Editing a nanobody against a ribonuclease P protein

The target is the ribonuclease P protein component from Lewinellaceae.

Target sequence: MSQRHFSTERLKSRRSIGQLFGPDGRSVAAYPLRVLYRREAGGEMPFGVRAAFVVPKKRFKSAVRRNLLKRRMLEAYRLNKAVFAGTQERCTTEQLQCHLLFMYTGKEAMPYAAIERKMRKLLVQLDGILSQG

Starting nanobody, numbered sequentially along the chain: QVKLQESGGGLVQPGGSLRLSCASSVPLDSIIFMGWYRQAPGKQRELVAGILEDGRLGYADSVKGRFTISRDDAKNTVFLQMNSLTTEDTAVYYCNANILRGDPLDKYWGQGTQVTVSS

Computed backbone of the complex, before any changes:
Amino acid sequence: MSQRHFSTERLKSRRSIGQLFGPDGRSVAAYPLRVLYRREAGGEMPFGVRAAFVVPKKRFKSAVRRNLLKRRMLEAYRLNKAVFAGTQERCTTEQLQCHLLFMYTGKEAMPYAAIERKMRKLLVQLDGILSQG
Amino acid sequence: QVKLQESGGGLVQPGGSLRLSCASSVPLDSIIFMGWYRQAPGKQRELVAGILEDGRLGYADSVKGRFTISRDDAKNTVFLQMNSLTTEDTAVYYCNANILRGDPLDKYWGQGTQVTVSS
């Protein structure tokens, strides 16, 4: 699996993001990260995993600081998304979309290495959830 | 405690308009996602429109172009302007807020307001 993050792997649909916050959206956490996730049949091709990244304005008022944290999450995801290969394969085979929204829930900006470690933990956990069931 | 109070529902003829309001007991800038959902009899609750904290707006395909979500931060209120209503828009409309408190993401719902589109 390529470590590139193509535009088709970004969750850009605002309707789909809204569905993650609805009654059927689920989440798991590994501080300082939380991920909302939802799986659905069909949708815009190619099938697979799409991810979005959010840093709450209430906790980080500096846009520079929010963009830095967002970039750290994206890079950590991009470099570790191979852990997700089972889920990606299932989505392709079964014509599914898996939508993820990663939220930075930490009180302070953590260094990249800490964010990457927790991102990898979340991806392992999510692959277990989404590749099965 | 977070409270959401919907208002503005009612009976309207097809082609008519209604404006829903959702008043929040907390400032809107403390809310990660705020949205309108609806539930028709025998159906699941579905997204109608929402605002993410960074200003991104989302609409269900069935209401795009007819409905407009907006916010008034000074009044802690979110609005849903509904135009060109059809009988398919008949439902209870619920306001929803997702708030990050500490580590968990808490979901809050209003009591709902009935919208009935009938001749």
């Amino acid at each position: 699996m390529s470590q590139r993050h193509f535009s088709t792997e970004r969750l850009k649909s605002r309707r789909s993001i809204g569905q993650l916050f609805g009654p059927d959206g689920r989440s798991v956490a590994a501080y300082p990260l939380r991920v909302l996730y939802r799986r659905e049949a069909g949708g815009e091709m190619p099938f697979g995993v799409r991810a979005a990244f959010v840093v709450p304005k209430k906790r980080f008022k500096s846009a520079v600081r929010r963009n830095l944290l967002k970039r750290r999450m994206l890079e950590a995801y991009r470099l570790n998304k191979a852990v997700f290969a089972g889920t990606q394969e299932r989505c392709t085979t079964e014509q599914l979309q898996c939508h993820l929204l990663f939220m930075y829930t930490g009180k302070e900006a953590m260094p990249y290495a800490a964010i990457e470690r927790k991102m990898r933990k979340l991806l392992v956990q999510l692959d277990g959830i989404l590749s099965q069931g | 405690q977070v409270k959401l109070q919907e208002s503005g529902g009612g009976l309207v003829q097809p082609g008519g308009s209604l404006r829903l309001s959702c008043a929040s007991s907390v400032p809107l800038d403390s809310i990660i996602f705020m949205g309108w959902y609806r539930q028709a009899p025998g159906k699941q609750r579905e997204l109608v429109a929402g605002i993410l904290e960074d200003g991104r707006l989302g609409y269900a395909d069935s209401v795009k172009g007819r409905f407009t979500i907006s916010r008034d931060d000074a009044k802690n209120t979110v609005f849903l302007q509904m135009n060109s209503l059809t009988t398919e828009d008949t439902a209870v409309y619920y306001c929803n807020a997702n708030i990050l408190r500490g580590d968990p993401l808490d979901k809050y719902w209003g009591q709902g307001t009935q919208v009935t589109v009938s001749s």

All structures and binding outcomes here are computed predictions, and none has been measured.

We begin with F33P+E53D, and for this variant binding to the target probably deteriorates sharply. In the starting binder, Phe33 in CDR1 rests against the target's Gly18 and Phe21, while Glu53 in CDR2 lies along the target's Lys57 and hydrogen-bonds to its backbone. The variant has no reliable docked position, so we cannot inspect its contacts. Proline removes an aromatic face and constrains the backbone, which makes it a plausible culprit, but this trial cannot separate the edits. The starting design remains our best so far, the incumbent.

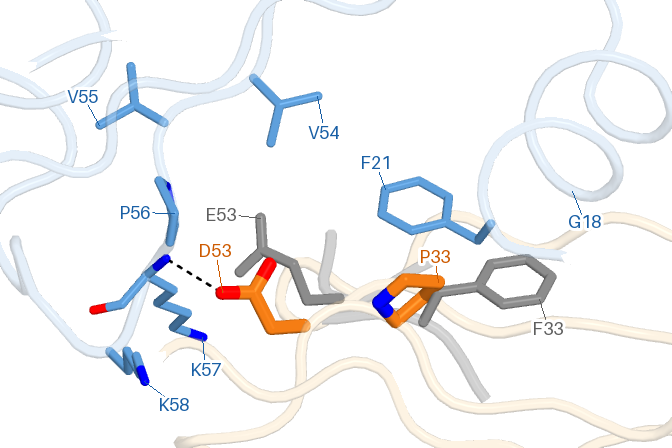
F33P+E53D near the target's Gly18, Phe21 and Lys57, with old side chains in gray, new ones in orange and target residues in blue. These views use one predicted model apiece and draw its polar contacts as dashes; the discussion ignores those that don't recur across predictions.

Under N98F, predicted affinity holds about steady. The binder's Asn98, in CDR3, touches the target's Phe21 and hydrogen-bonds to its backbone. Phenylalanine gives up that bond but spreads across the target's Phe21, Leu36 and Met103. Nearby, the binder's Leu105 loses contact with Phe21, and hydrogen bonds shift around the loop. The added hydrophobic contact seems only to repay what is lost, and we keep Asn98.

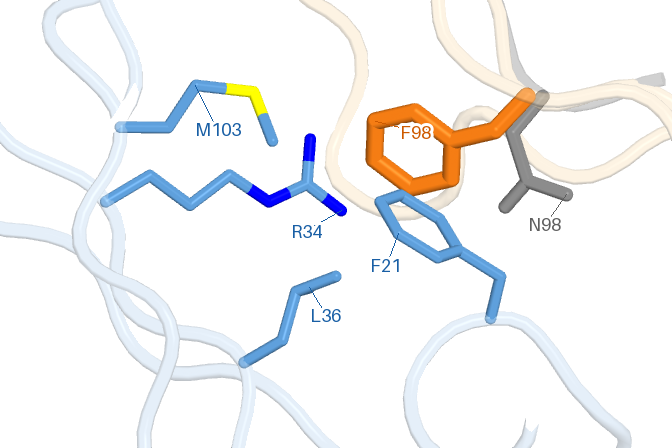
N98F with the target's Phe21, Arg34, Leu36 and Met103.

The G58S variant looks, in the model, like a better binder than the incumbent. Gly58 in CDR2 only grazes the target's Arg14 and Arg15. Serine adds a hydrogen bond to the backbone of Arg14, and the binder's framework residue Leu47 gains contact with the target's Gln19. A small hydroxyl group apparently suits this spot, reaching the target's main chain without needing much room. We carry G58S forward in the new incumbent.

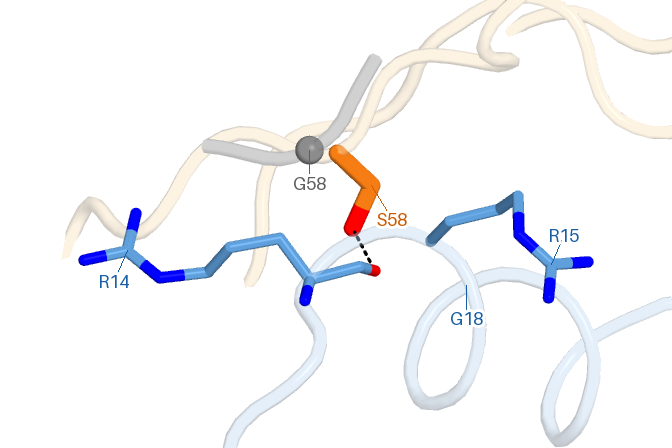
G58S with the target's Arg14, Arg15 and Gly18.

L100M+D103P, both in CDR3, leaves the nanobody a weaker binder by prediction. Leu100 lies against the target's Arg59, Met103 and Thr105, and methionine keeps the latter two but lets go of Arg59. The binder's Asp103 forms a salt bridge with the target's Arg34, whereas uncharged proline offers it only a backbone hydrogen bond. Losing the charge pair is a reasonable explanation, though the methionine may contribute. Neither edit stays.

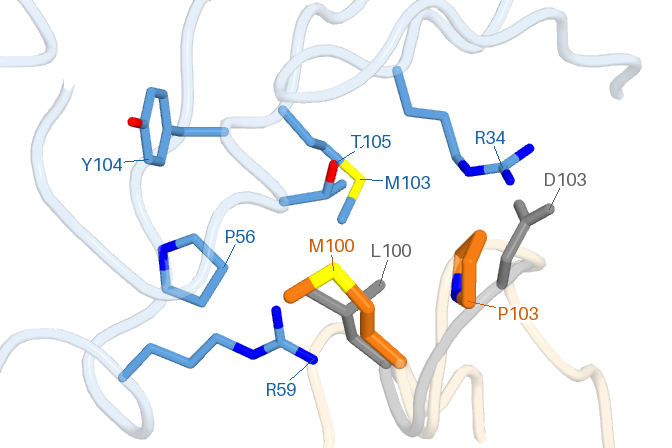
L100M+D103P with the target's Arg34, Arg59, Met103 and Thr105.

Bearing the R56G substitution, the binder is expected to hold the target less strongly. Arg56 in CDR2 lies against the target's Arg14, which glycine hardly reaches. The binder's Ser58 picks up some contact there, apparently without making up the difference. The cost may come from removing a long side chain, or from the flexibility glycine gives the loop. We retain Arg56.

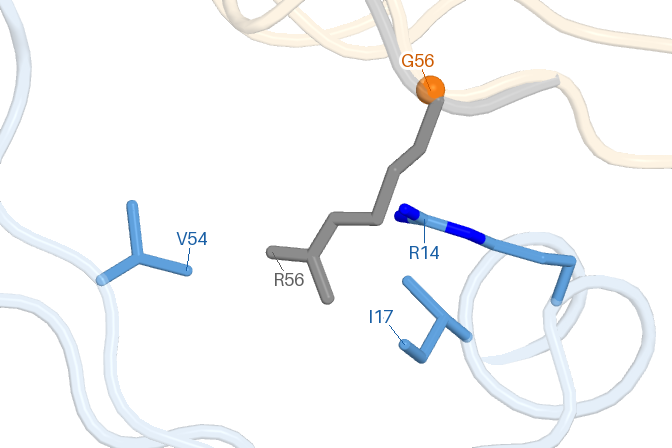
R56G with the target's Arg14, Ile17 and Val54.

For the S58F variant, binding probably deteriorates. The binder's serine hydrogen-bonds to the backbone of the target's Arg14, and phenylalanine instead leans on the target's Arg14 and Ile17. Elsewhere, the binder's Lys107 and Trp109 gain contacts, while its Leu47 and Leu105 lose their hold on the target's Gln19 and Phe21, respectively. Together with G58S, this suggests that a small hydrogen-bonding group is worth more here than bulk. Ser58 stays.

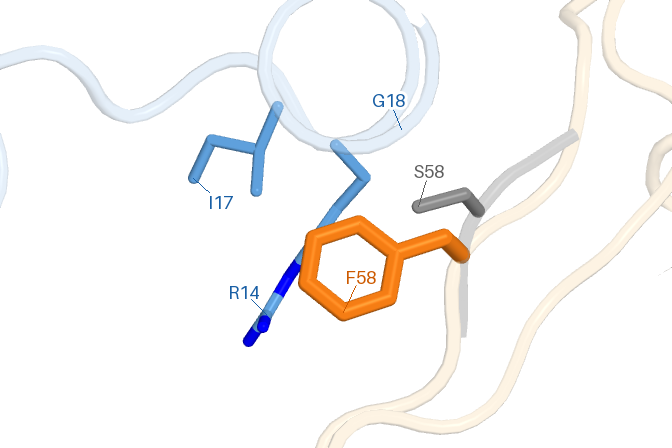
S58F with the target's Arg14, Ile17 and Gly18.

Under R101Q+K107T, both in CDR3, computed affinity goes down. Arg101 has no lasting contact with the target, and Gln101 gains a hydrogen bond from its own backbone to the target's Arg59. Lys107 hydrogen-bonds to the backbone of the target's Phe21 and Gly22, but the shorter threonine makes no stable contact. The binder's Asn98 also loses its bond to Phe21. Loosening this backbone grip probably outweighs the gains, which include new CDR2 contacts, although neither edit is tested alone. We discard both.

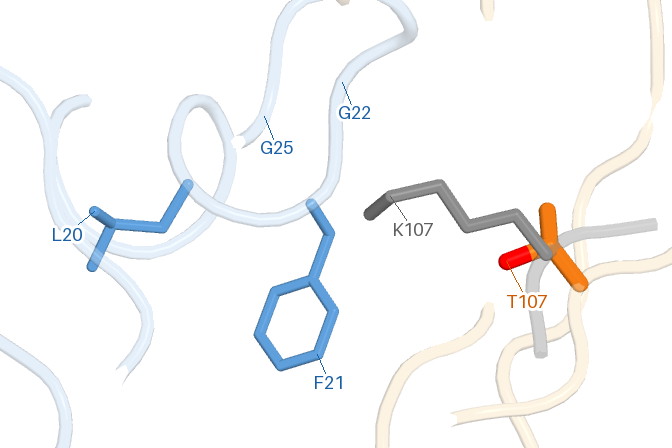
K107T with the target's Leu20, Phe21, Gly22 and Gly25.

The Y59W+L105I variant looks like neither a better nor a worse binder than the incumbent in the prediction. Tyr59 in CDR2 only brushes the target's Arg15, whereas Trp59 rests on the target's Arg14 and forms a main-chain hydrogen bond with Arg15. In CDR3, Leu105 covers the target's Phe21 and Leu36, while isoleucine touches the target's Arg34 and Met103 instead. The binder's Ser58 gains a hydrogen bond, and its Arg56 slips off Arg14. These exchanges may cancel, and the incumbent stands.

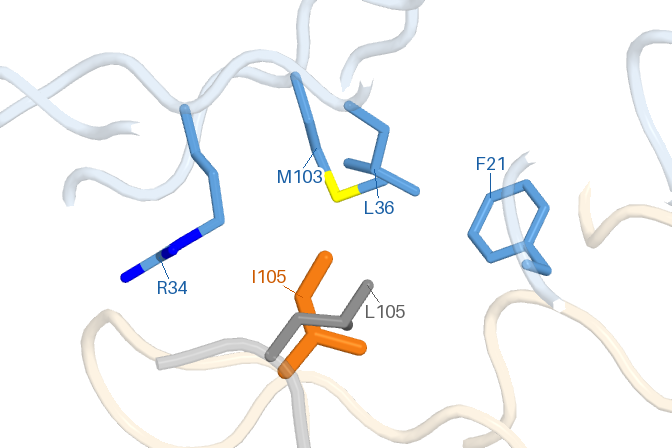
L105I with the target's Phe21, Arg34, Leu36 and Met103.

R56E+L57D, in CDR2, leaves the nanobody a much weaker binder in the model. Glu56 keeps the arginine's contact with the target's Arg14 and adds a salt bridge to it, while position 57 scarcely meets Arg14 as either leucine or aspartate. Farther away, the binder's Lys107 and Trp109 gain contacts, while its Tyr37 and Leu47 lose the target's Pro23 and Gln19, respectively. The contacts do not readily explain so large a drop. Adjacent acids might unsettle the loop, and a new salt bridge is evidently no guarantee. We drop both edits.

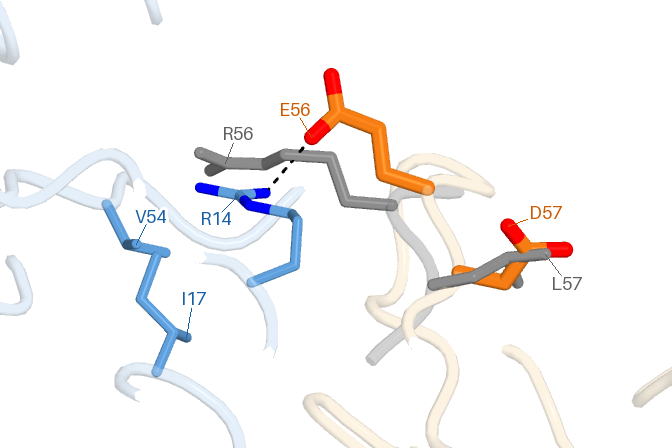
R56E+L57D with the target's Arg14, Ile17 and Val54.

Bearing the E53D+N96D substitutions, the binder is predicted to bind with roughly unchanged strength. Glu53 lies against the target's Pro56 and Lys57, and the shorter aspartate loses that packing but still hydrogen-bonds to the backbone of Lys57. Position 96, in CDR3, only skims the target's Phe21 either way. The binder's Arg56 and Ser58 gain hydrogen bonds to the target's backbone, while its Tyr37 loses such bonds. We keep the incumbent, but we learn something: Asp53 is tolerated here, which points to Pro33 as the likelier problem in the first trial.

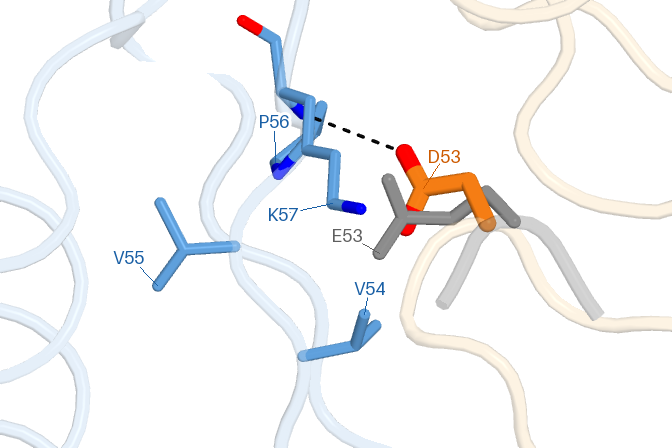
E53D with the target's Val54, Val55, Pro56 and Lys57.

For the I32V+R101D variant, binding probably deteriorates. Ile32 in CDR1 spans the target's Phe21, Pro56 and Met103, and valine, one carbon smaller, no longer reaches Pro56. Position 101 makes no lasting contact as arginine or aspartate. The binder's Arg56 also comes close to the target's Lys70, another positive charge. Thinner hydrophobic packing may be the cause, but we cannot exclude an indirect effect of reversing the charge in CDR3. Neither edit is kept.

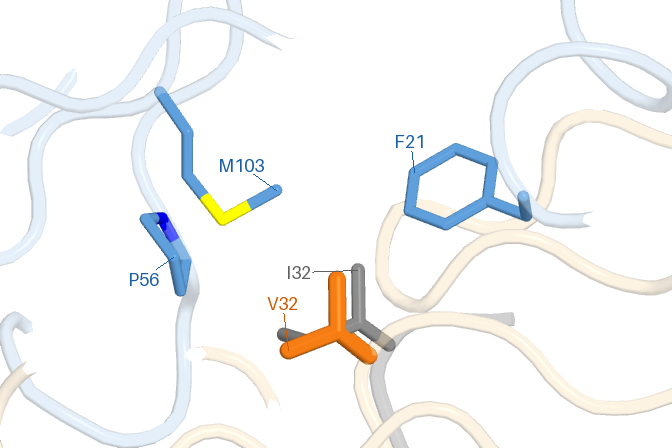
I32V with the target's Phe21, Pro56 and Met103.

Under D54F+K107Y, predicted affinity falls steeply. Asp54 in CDR2 makes only glancing contact with the target's Lys57, while the binder's Lys107 supplies hydrogen bonds to the backbone of the target's Phe21 and Gly22. With aromatic rings in both places, the model cannot settle on a convincing complex. Both trials that replace Lys107 have now fared worse, which suggests it matters, though each includes another edit. The incumbent is unchanged.

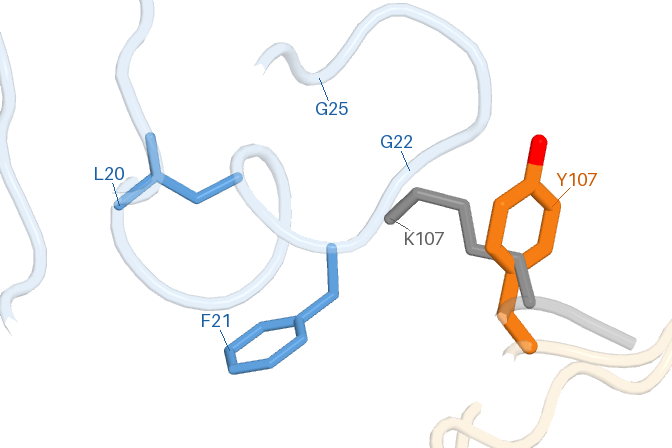
K107Y with the target's Leu20, Phe21, Gly22 and Gly25.

The F33Y+E53Q variant looks like a better binder than the incumbent, as computed. The binder's Tyr33 sits on the target's Gly18 and Phe21 just as phenylalanine does. Its Gln53 preserves the packing and backbone hydrogen bond at the target's Lys57, though it leaves Pro56. The gains appear nearby, where the binder's Arg56 and Ser58 form new hydrogen bonds to the backbone of the target's Phe53 and Arg15, respectively. That comes with Arg56 nearing the target's Lys70, and with some packing lost by the binder's Ile32, Arg56 and Leu100. Perhaps CDR2 seats better, but we cannot credit either edit alone. Both go into the new incumbent.

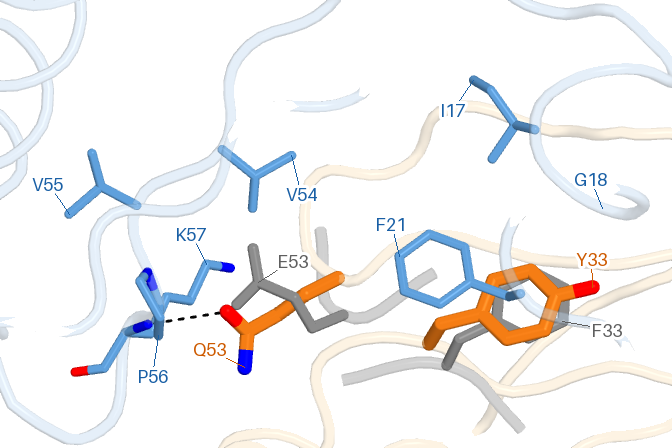
F33Y+E53Q with the target's Gly18, Phe21, Pro56 and Lys57.

Y33N leaves the nanobody a far weaker binder by prediction. The binder's Tyr33 covers the target's Gly18 and Phe21, while asparagine reaches only Phe21. The binder's Ile32 regains contact with Phe21, but its Ser58 loses the bond to the target's Arg15. Glycine has no side chain, so it leaves a flat patch of helix that a ring can cover well. This single edit supports the inference that position 33 needs an aromatic face, and we keep tyrosine.

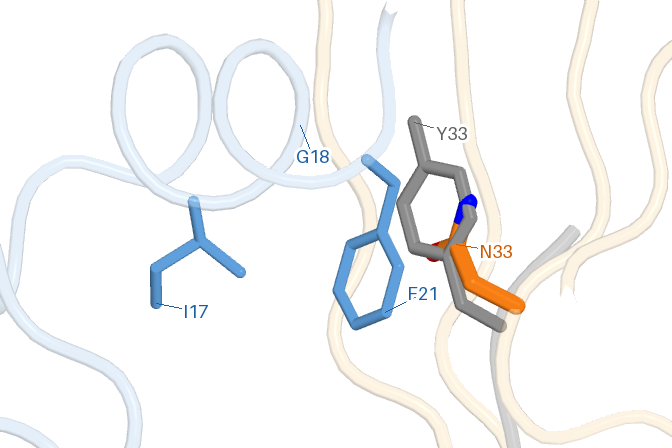
Y33N with the target's Ile17, Gly18 and Phe21.

Bearing the S30Q substitution, the binder is expected to bind about as strongly as the incumbent. Ser30 in CDR1 touches the target's Lys58, and the longer glutamine makes only faint contact with it. That contact seems to contribute little, and we leave the serine in place.

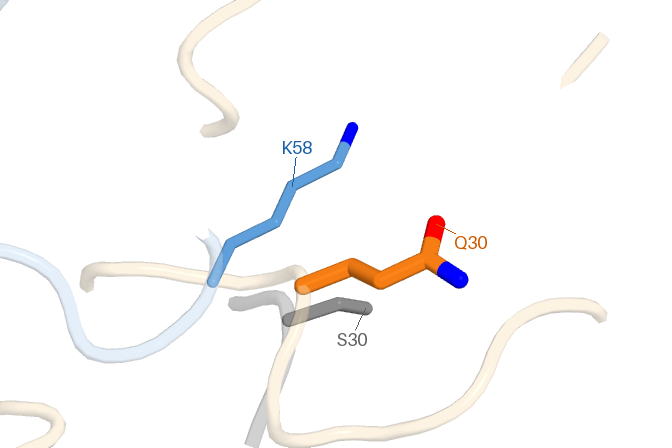
S30Q with the target's Lys58.

The best design overall therefore carries F33Y+E53Q+G58S. It has a confidently modelled interface and is predicted to bind far better than the starting nanobody.

Final sequence: QVKLQESGGGLVQPGGSLRLSCASSVPLDSIIYMGWYRQAPGKQRELVAGILQDGRLSYADSVKGRFTISRDDAKNTVFLQMNSLTTEDTAVYYCNANILRGDPLDKYWGQGTQVTVSS

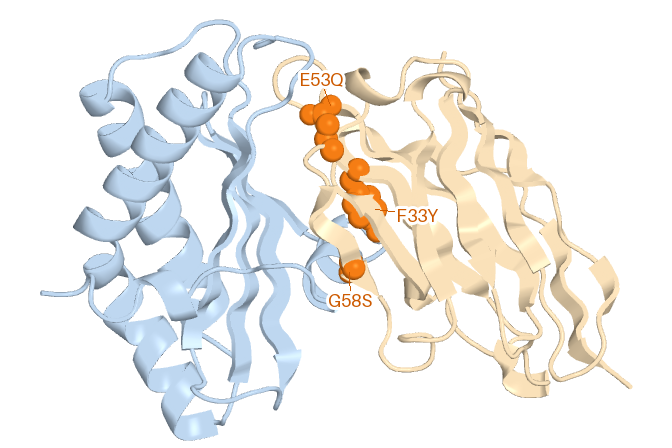
The whole final complex, with the target in pale blue, the binder in pale orange and the side chains that differ from the start as orange spheres.

So what does this target want? The predictions favor a binder that surrounds the target's Phe21 and hydrogen-bonds to exposed backbone. An aromatic ring at binder position 33 covers Gly18 and Phe21, with hydrophobic Leu52 and Leu105 also on Phe21 and Ile32 on the target's Val54 and Pro56. A small hydroxyl side chain at binder position 58 reaches the backbone of the target's Arg14, Arg15 and Gly18. The binder's Tyr37, Asn98 and Lys107 share the target's backbone around Phe21 and Gly22, while a polar residue at 53, glutamine in the best design, holds that of the target's Lys57. The favored design also keeps its Arg56, and pairs its Asp103 with the target's Arg34 and its Asp61 with the target's Arg15.

The predictions argue against losing the ring at binder position 33, putting a bulky ring at 58 or cutting 56 back to glycine. Less firmly, since the evidence comes from paired edits, they discourage shortening Ile32 or replacing Asp103 or Lys107. And although this face of the target is rich in arginine and lysine, no variant that adds an acidic residue is predicted to improve. The modelled gains come with small, uncharged changes that keep the aromatic contact and add hydrogen bonds to the target's backbone.